The target is the Tol-pal system protein YbgF from a Gammaproteobacteria bacterium.

Target sequence: MELFEASRYAEALESFRELIISYPEGAYSADAYFWSGELYLVQQLFEDAREHYLVVVEKFIDHPRVADSLFKLGVLERALMNDQIANSYFSRVISEYPDTGAAELAKKSIEASNQKPN

Starting nanobody, numbered sequentially: QVQLVESGGGLVQAGGSLRLSCAASGLTVSDYPLGWFRQAPGKEREFVAAIIPADVTLYADSVKGRFTISRDNSKNTQYLQMNSLKPEDTAVYYCAAVRDLVRALRGEYDYWGQGTQVTVSS

Predicted starting complex, target first:
Amino acid sequence: MELFEASRYAEALESFRELIISYPEGAYSADAYFWSGELYLVQQLFEDAREHYLVVVEKFIDHPRVADSLFKLGVLERALMNDQIANSYFSRVISEYPDTGAAELAKKSIEASNQKPN
Amino acid sequence: QVQLVESGGGLVQAGGSLRLSCAASGLTVSDYPLGWFRQAPGKEREFVAAIIPADVTLYADSVKGRFTISRDNSKNTQYLQMNSLKPEDTAVYYCAAVRDLVRALRGEYDYWGQGTQVTVSS
Repeated sequence: MELFEASRYAEALESFRELIISYPEGAYSADAYFWSGELYLVQQLFEDAREHYLVVVEKFIDHPRVADSLFKLGVLERALMNDQIANSYFSRVISEYPDTGAAELAKKSIEASNQKPN
Repeated sequence: QVQLVESGGGLVQAGGSLRLSCAASGLTVSDYPLGWFRQAPGKEREFVAAIIPADVTLYADSVKGRFTISRDNSKNTQYLQMNSLKPEDTAVYYCAAVRDLVRALRGEYDYWGQGTQVTVSS
């Protein structure tokens, strides 16, 4: 099975942006912001990723993607060595969205931080 | 167990149209990035089209404007509508699925159908 060679990150990001422009408060816009954040994060474009996750958290407050976005903000801040900020995000997921997969991952992320060597 | 089954292939004259179907079982097509690939004799398998989260669609340059990928969640099926067919579209067409968007955009799909032959005659 041959792998698909061309990365289509830029094409996907442009398509998500067009969807957001066309339907800024539509059913898919929170998902488009979240997935754009994921594509920026995998490319280590941390400021762009943070910006997109924050839109989900701040403007789509009742959307299921908020828990996922808070967790990803925690992951992002930990990658930037901002452990206090990362743990603040993880604690928010746990307290505000306790019955989600994101909350379980956040608990594990805090536990892993507490077990770090000096 | 995941199964993807293509159908709708066949022989068609240049300029004609075909619609391929890919029925899924063991996964829900609304939850997965979905793709179509093709392989002509003696050539490498190549990307044709994908549908990714938020129903965003992506196409290879060679098929843009002629092919349309879609899905019908009620039938758990994805489709490839192929218009203005050319002899160079002759290939075995495979549908595919993968859970991870990043892998889908890299062409690294986990689930594949067995393929359906499309032959475009001049």

All structures and binding outcomes here are computed, and none has been measured.

## Step 1: Y59N, L105I

With Y59N in CDR2 and L105I in CDR3, the binder is predicted to bind about as strongly as before. N59 and I105 gain backbone hydrogen bonds to target E11 and R8, respectively, but position 105 loses target A12. Gains and losses may cancel, and the starting design remains the baseline.

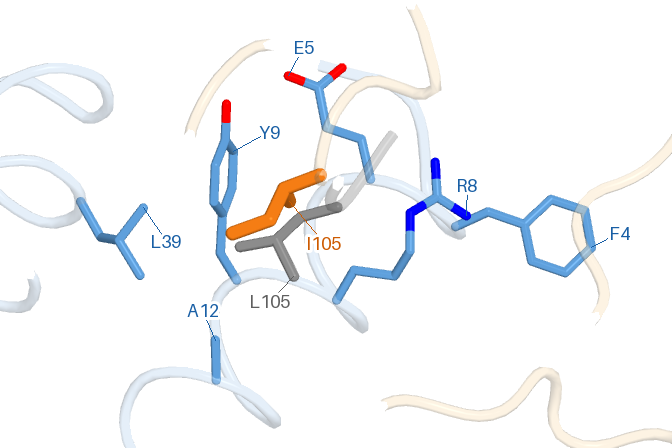
L105I near target R8, Y9 and L39, with the old side chain gray, the new orange and the target blue. In every panel, a dashed line is a polar contact in that particular model; only those that persist from model to model count as bonds in the text.

## Step 2: P53L, V102I

The P53L, V102I variant performs better in prediction and becomes the baseline. In CDR2, position 53 trades target W35 for F16, Y28, D31 and A32. In CDR3, position 102 shifts from target Y9 and V42 to W35, E38 and L39. Larger aliphatic side chains plausibly fill this mostly hydrophobic surface better, though neither mutation is tested alone.

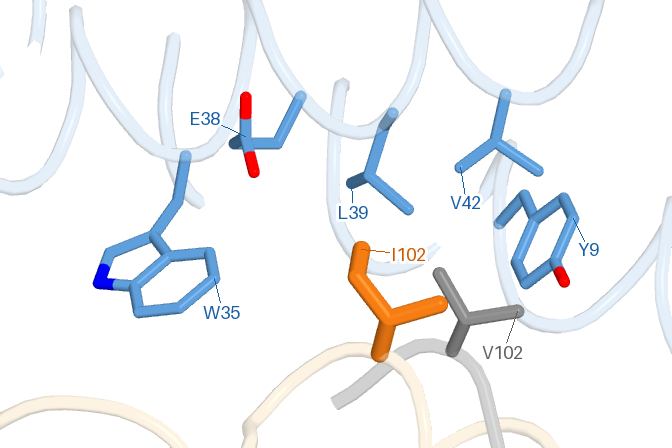
V102I with target Y9, W35, E38, L39 and V42.

## Step 3: L53W, A54G, L58W

Under L53W, A54G and L58W, all in CDR2, predicted binding deteriorates. W53 reaches target W35 but releases F16 and A32, and glycine gives up alanine's packing against target Y28. W58 adds target A12 to its E11 contact, apparently too little to compensate.

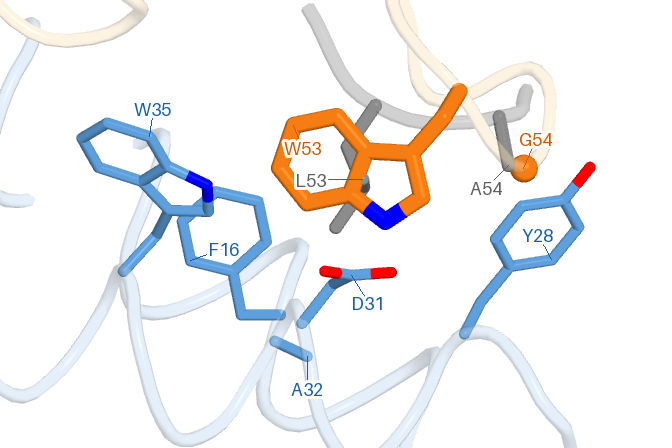
L53W and A54G with target F16, Y28, D31 and W35.

## Step 4: V56F, I102L, R106L

Introducing V56F, I102L and R106L brings a large predicted decline, with no reliable pose. Phenylalanine may crowd target S15 and F16, where valine fits, and leucine cannot reproduce the hydrogen bond from R106 to target Y9.

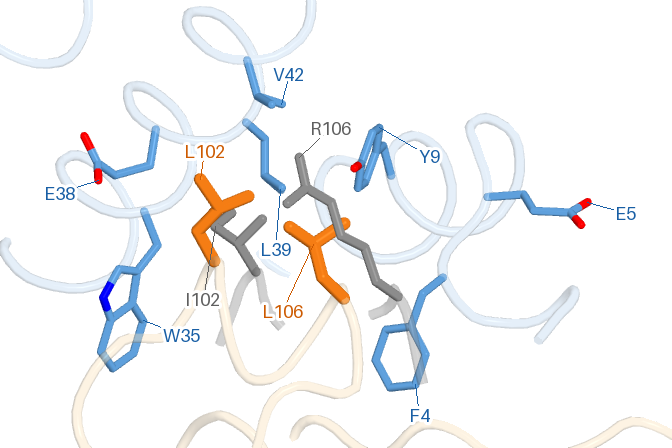
R106L and I102L with target E5, Y9, W35 and L39.

## Step 5: L53D, L105Y, R106L

L53D, L105Y and R106L make the binder far less sticky in the model, which cannot place it confidently. Aspartate would bring negative charge beside target F16 and D31, while tyrosine may be too large for the space L105 fills among target Y9, A12 and L39.

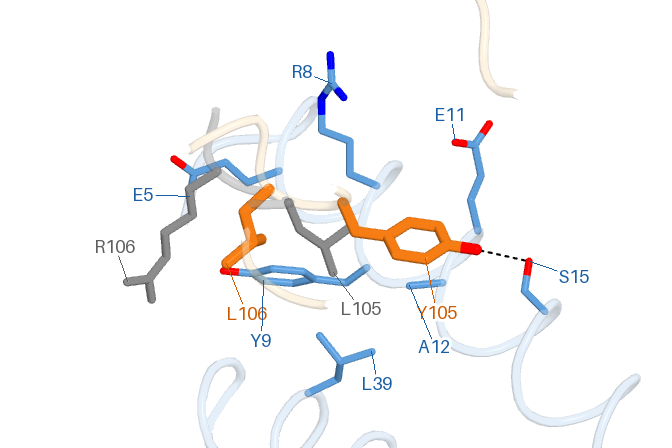
L105Y and R106L with target E5, Y9, A12 and L39.

## Step 6: L53V, L105W, R106F

Given L53V, L105W and R106F, the binder is expected to bind far less strongly, and its position is uncertain. All three are hydrophobic, so shape may matter: valine shortens the reach of position 53, and bulky rings must fit around target Y9, without the R106 hydrogen bond.

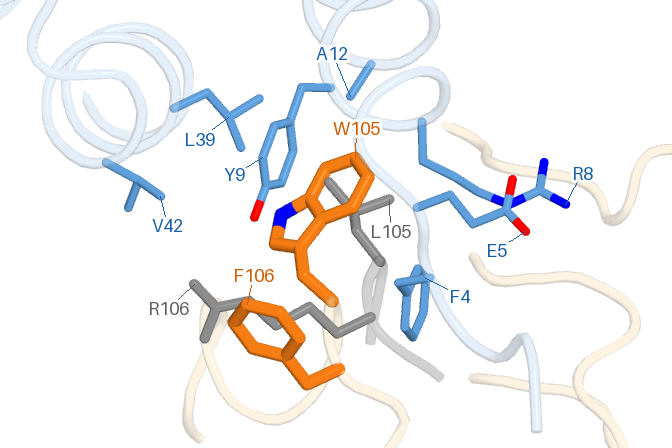
L105W and R106F with target R8, Y9, A12 and L39.

## Step 7: A54G, L58W

The A54G, L58W variant performs far worse than the baseline in prediction. G54 only grazes target L19 and Y28, W58 lies against target E11 and A12, and I102 loses target W35. Step 3 differs only by L53W and falls less, suggesting that W53 partly offsets this pair.

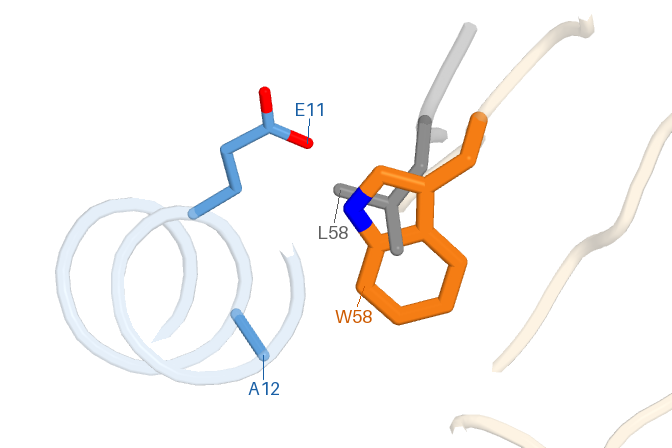
L58W with target E11 and A12.

## Step 8: V56I, L101M, R106D

With V56I, L101M and R106D, predicted binding holds steady, and the baseline stays. I56 preserves packing on target S15 and F16, as M101 does on F16 and W35. Despite the reversed charge, D106 still hydrogen bonds to target Y9, so arginine appears dispensable here.

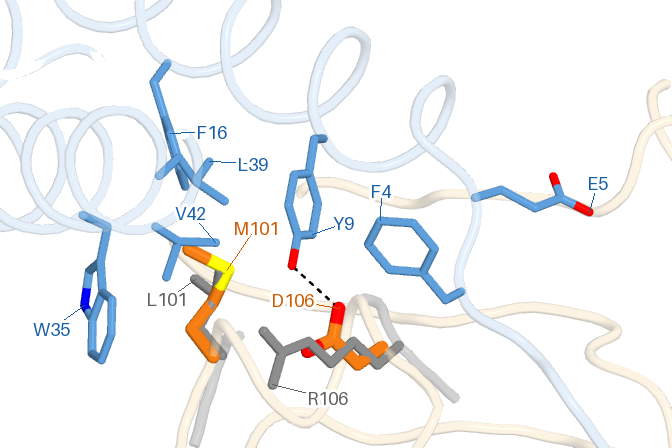
R106D and L101M with target Y9, F16 and W35.

## Step 9: I52V, L105D

Introducing I52V and L105D gives a steep predicted decline and no dependable pose. Valine may weaken the contact of I52 with target F16. Aspartate is the likelier problem, since burying charge against target Y9, A12 and L39 should be costly.

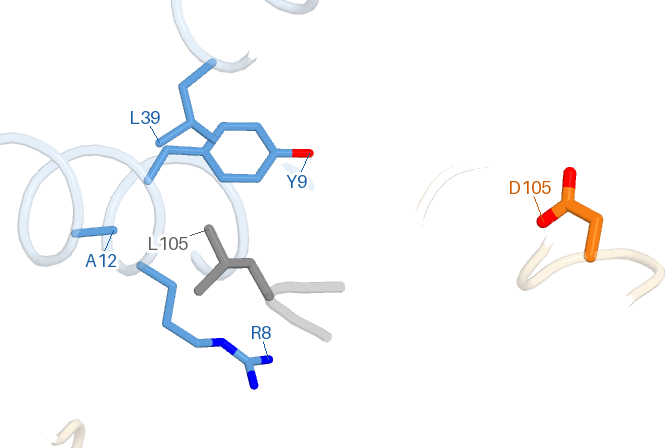
L105D, laid onto the earlier design's pose, with target R8, Y9, A12 and L39.

## Step 10: A54R, L105P, R106G

A54R, L105P and R106G sharply weaken modelled binding and leave the pose unresolved. Arginine adds bulk beside target Y28, while proline and glycine could distort CDR3 and strip away its side-chain contacts around target Y9.

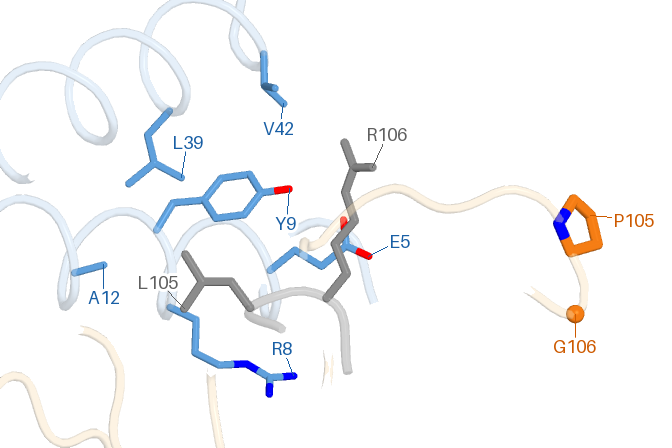
L105P and R106G, laid onto the earlier design's pose, with target E5, R8, Y9 and L39.

## Step 11: V56K, L58W, L105I

Carrying V56K, L58W and L105I, the binder is predicted to bind more strongly, and this becomes the baseline. K56 leaves target F16 and forms a salt bridge with E11, which binder K64 relinquishes. W58 hydrogen bonds to the same glutamate and extends its packing to target R8 and A12. I105 moves from target A12 and L39 toward E5 and R8, while binder A54 leaves target Y28 for S15, F16 and L19. Better complementarity around E11 is a plausible cause, though no mutation is isolated.

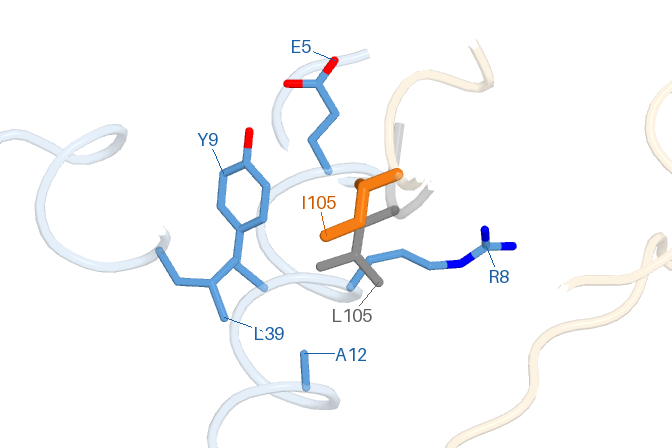
L105I with target E5, R8, Y9, A12 and L39.

## Step 12: I102L, R106T

The I102L, R106T variant performs far worse in prediction, without a trustworthy pose. In this baseline R106 forms a salt bridge with target E5, which threonine cannot supply. Leucine's different branching may also fit target L39 and V42 poorly.

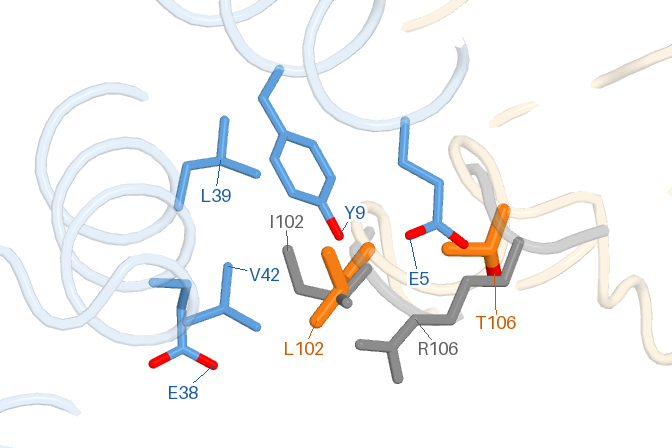
I102L and R106T with target E5, Y9, L39 and V42.

## Step 13: D100N, L101D, I105L

Under D100N, L101D and I105L, predicted binding deteriorates severely and no clear pose emerges. D100 only brushes target W35, and leucine serves at 105 in earlier baselines. Suspicion therefore falls on D101, a charge where leucine meets target F16, W35 and L39.

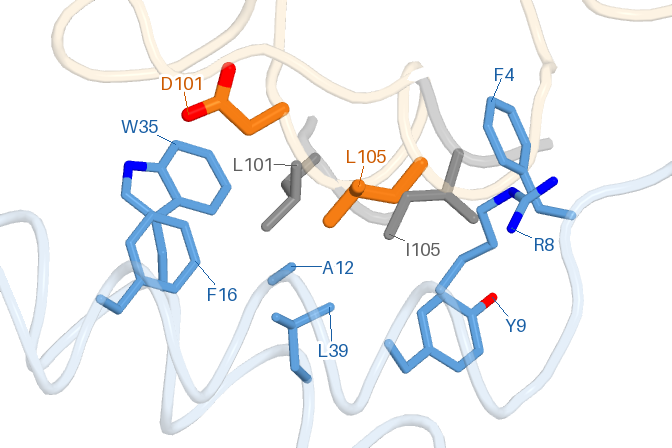
I105L and L101D with target Y9, F16, W35 and L39.

## Step 14: L53I, L101E, I105E

Introducing L53I, L101E and I105E produces a large predicted decline, with placement uncertain. Isoleucine is a modest change beside target F16 and Y28. The glutamates seem harder to accommodate, one on the hydrophobic patch around target W35 and the other near acidic target E5.

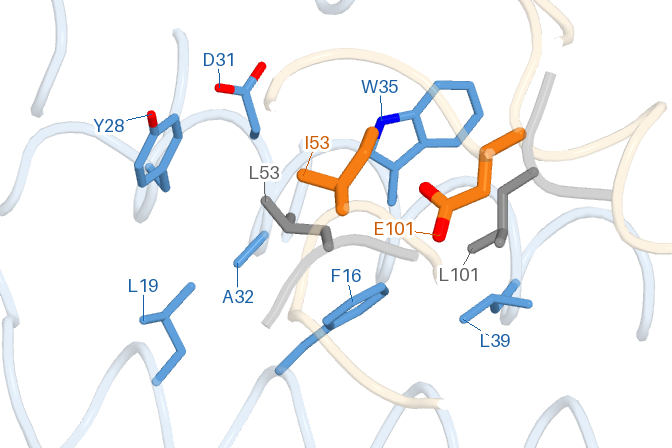
L53I and L101E, laid onto the earlier design's pose, with target F16, Y28, W35 and L39.

## Step 15: L53W, A54G

L53W and A54G render the binder much less sticky in the model. W53 keeps target Y28 and gains W35 but loses F16, D31 and A32. G54 gives up alanine's packing on target S15, F16 and L19, so this patch is probably less well filled.

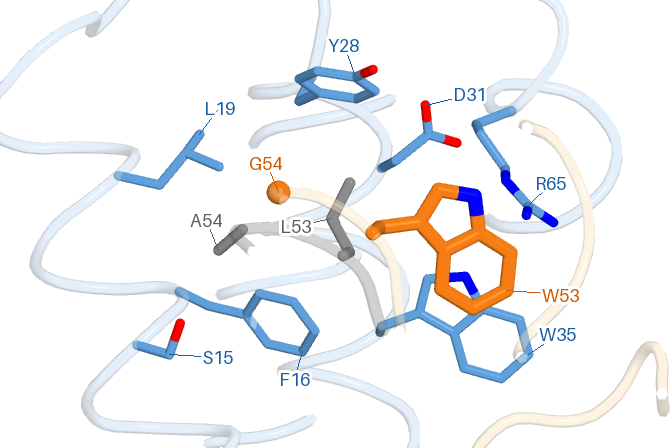
L53W and A54G with target F16, L19, Y28 and W35.

## Step 16: D100L, I102T, I105V

With D100L, I102T and I105V, the binder is expected to bind far less strongly, and no pose is convincing. Threonine puts a hydroxyl beside hydrophobic target L39 and V42, and valine offers less surface to target R8 and Y9. Replacing D100, which scarcely meets the target, might disturb the loop itself.

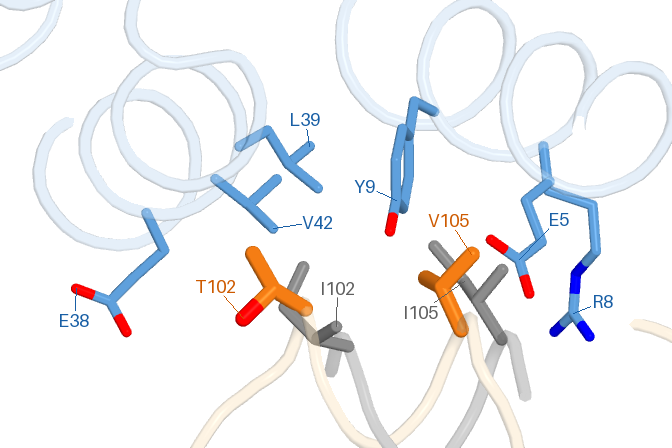
I105V and I102T with target R8, Y9, L39 and V42.

## Step 17: P33A, L53W, A54G

The P33A, L53W, A54G variant performs better in prediction and becomes the baseline. W53 exchanges target F16 and A32 for W35 while holding Y28 and, unlike in step 15, D31. G54 again makes little contact. Framework R71 gains a hydrogen bond to target Y28, and D100 settles against target W35.

Only P33A separates this variant from step 15, so it accounts for the reversal. Neither residue at this CDR1 position steadily touches the target, which suggests an indirect effect: removing proline may let the neighbouring loops accommodate the tryptophan.

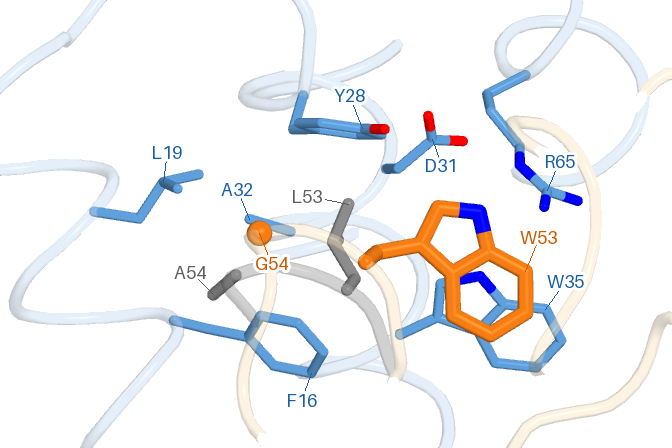
L53W and A54G with target F16, Y28, D31 and W35.

## What the predictions favor

The best design comes from step 17 and carries P33A, P53W, A54G, V56K, L58W, V102I and L105I. It is predicted to bind far better than the starting nanobody, with a confidently modelled interface.

Final sequence: QVQLVESGGGLVQAGGSLRLSCAASGLTVSDYALGWFRQAPGKEREFVAAIIWGDKTWYADSVKGRFTISRDNSKNTQYLQMNSLKPEDTAVYYCAAVRDLIRAIRGEYDYWGQGTQVTVSS

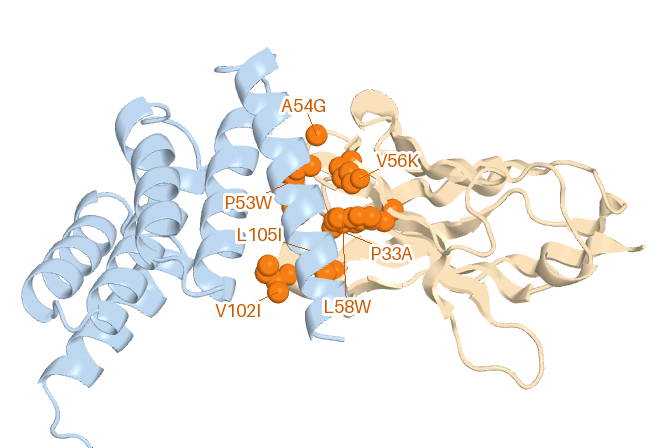
The final complex, with the target pale blue, the binder pale orange and side chains differing from the start as orange spheres.

The predictions favor a hydrophobic centre with polar partners at the rim of this helical surface. In CDR3, that means leucine or possibly methionine at 101 against target F16 and W35, isoleucine at 102 against target L39, and isoleucine or leucine at 105 beside target R8 and Y9. Position 106 suits a polar partner for target E5 or Y9, with arginine retained.

In CDR2, K56 and W58 together engage target E11. W53 covers target Y28, D31 and W35, while framework R71 and N73 hydrogen bond to Y28. The W53 and G54 pair is favored only alongside A33; with P33, leucine and alanine fare better.

The changes to avoid, though each is tested only in combination, are acidic residues at 53, 101 or 105, aromatic rings or proline at 105, leucine or threonine at 102, and nonpolar residues or threonine at 106.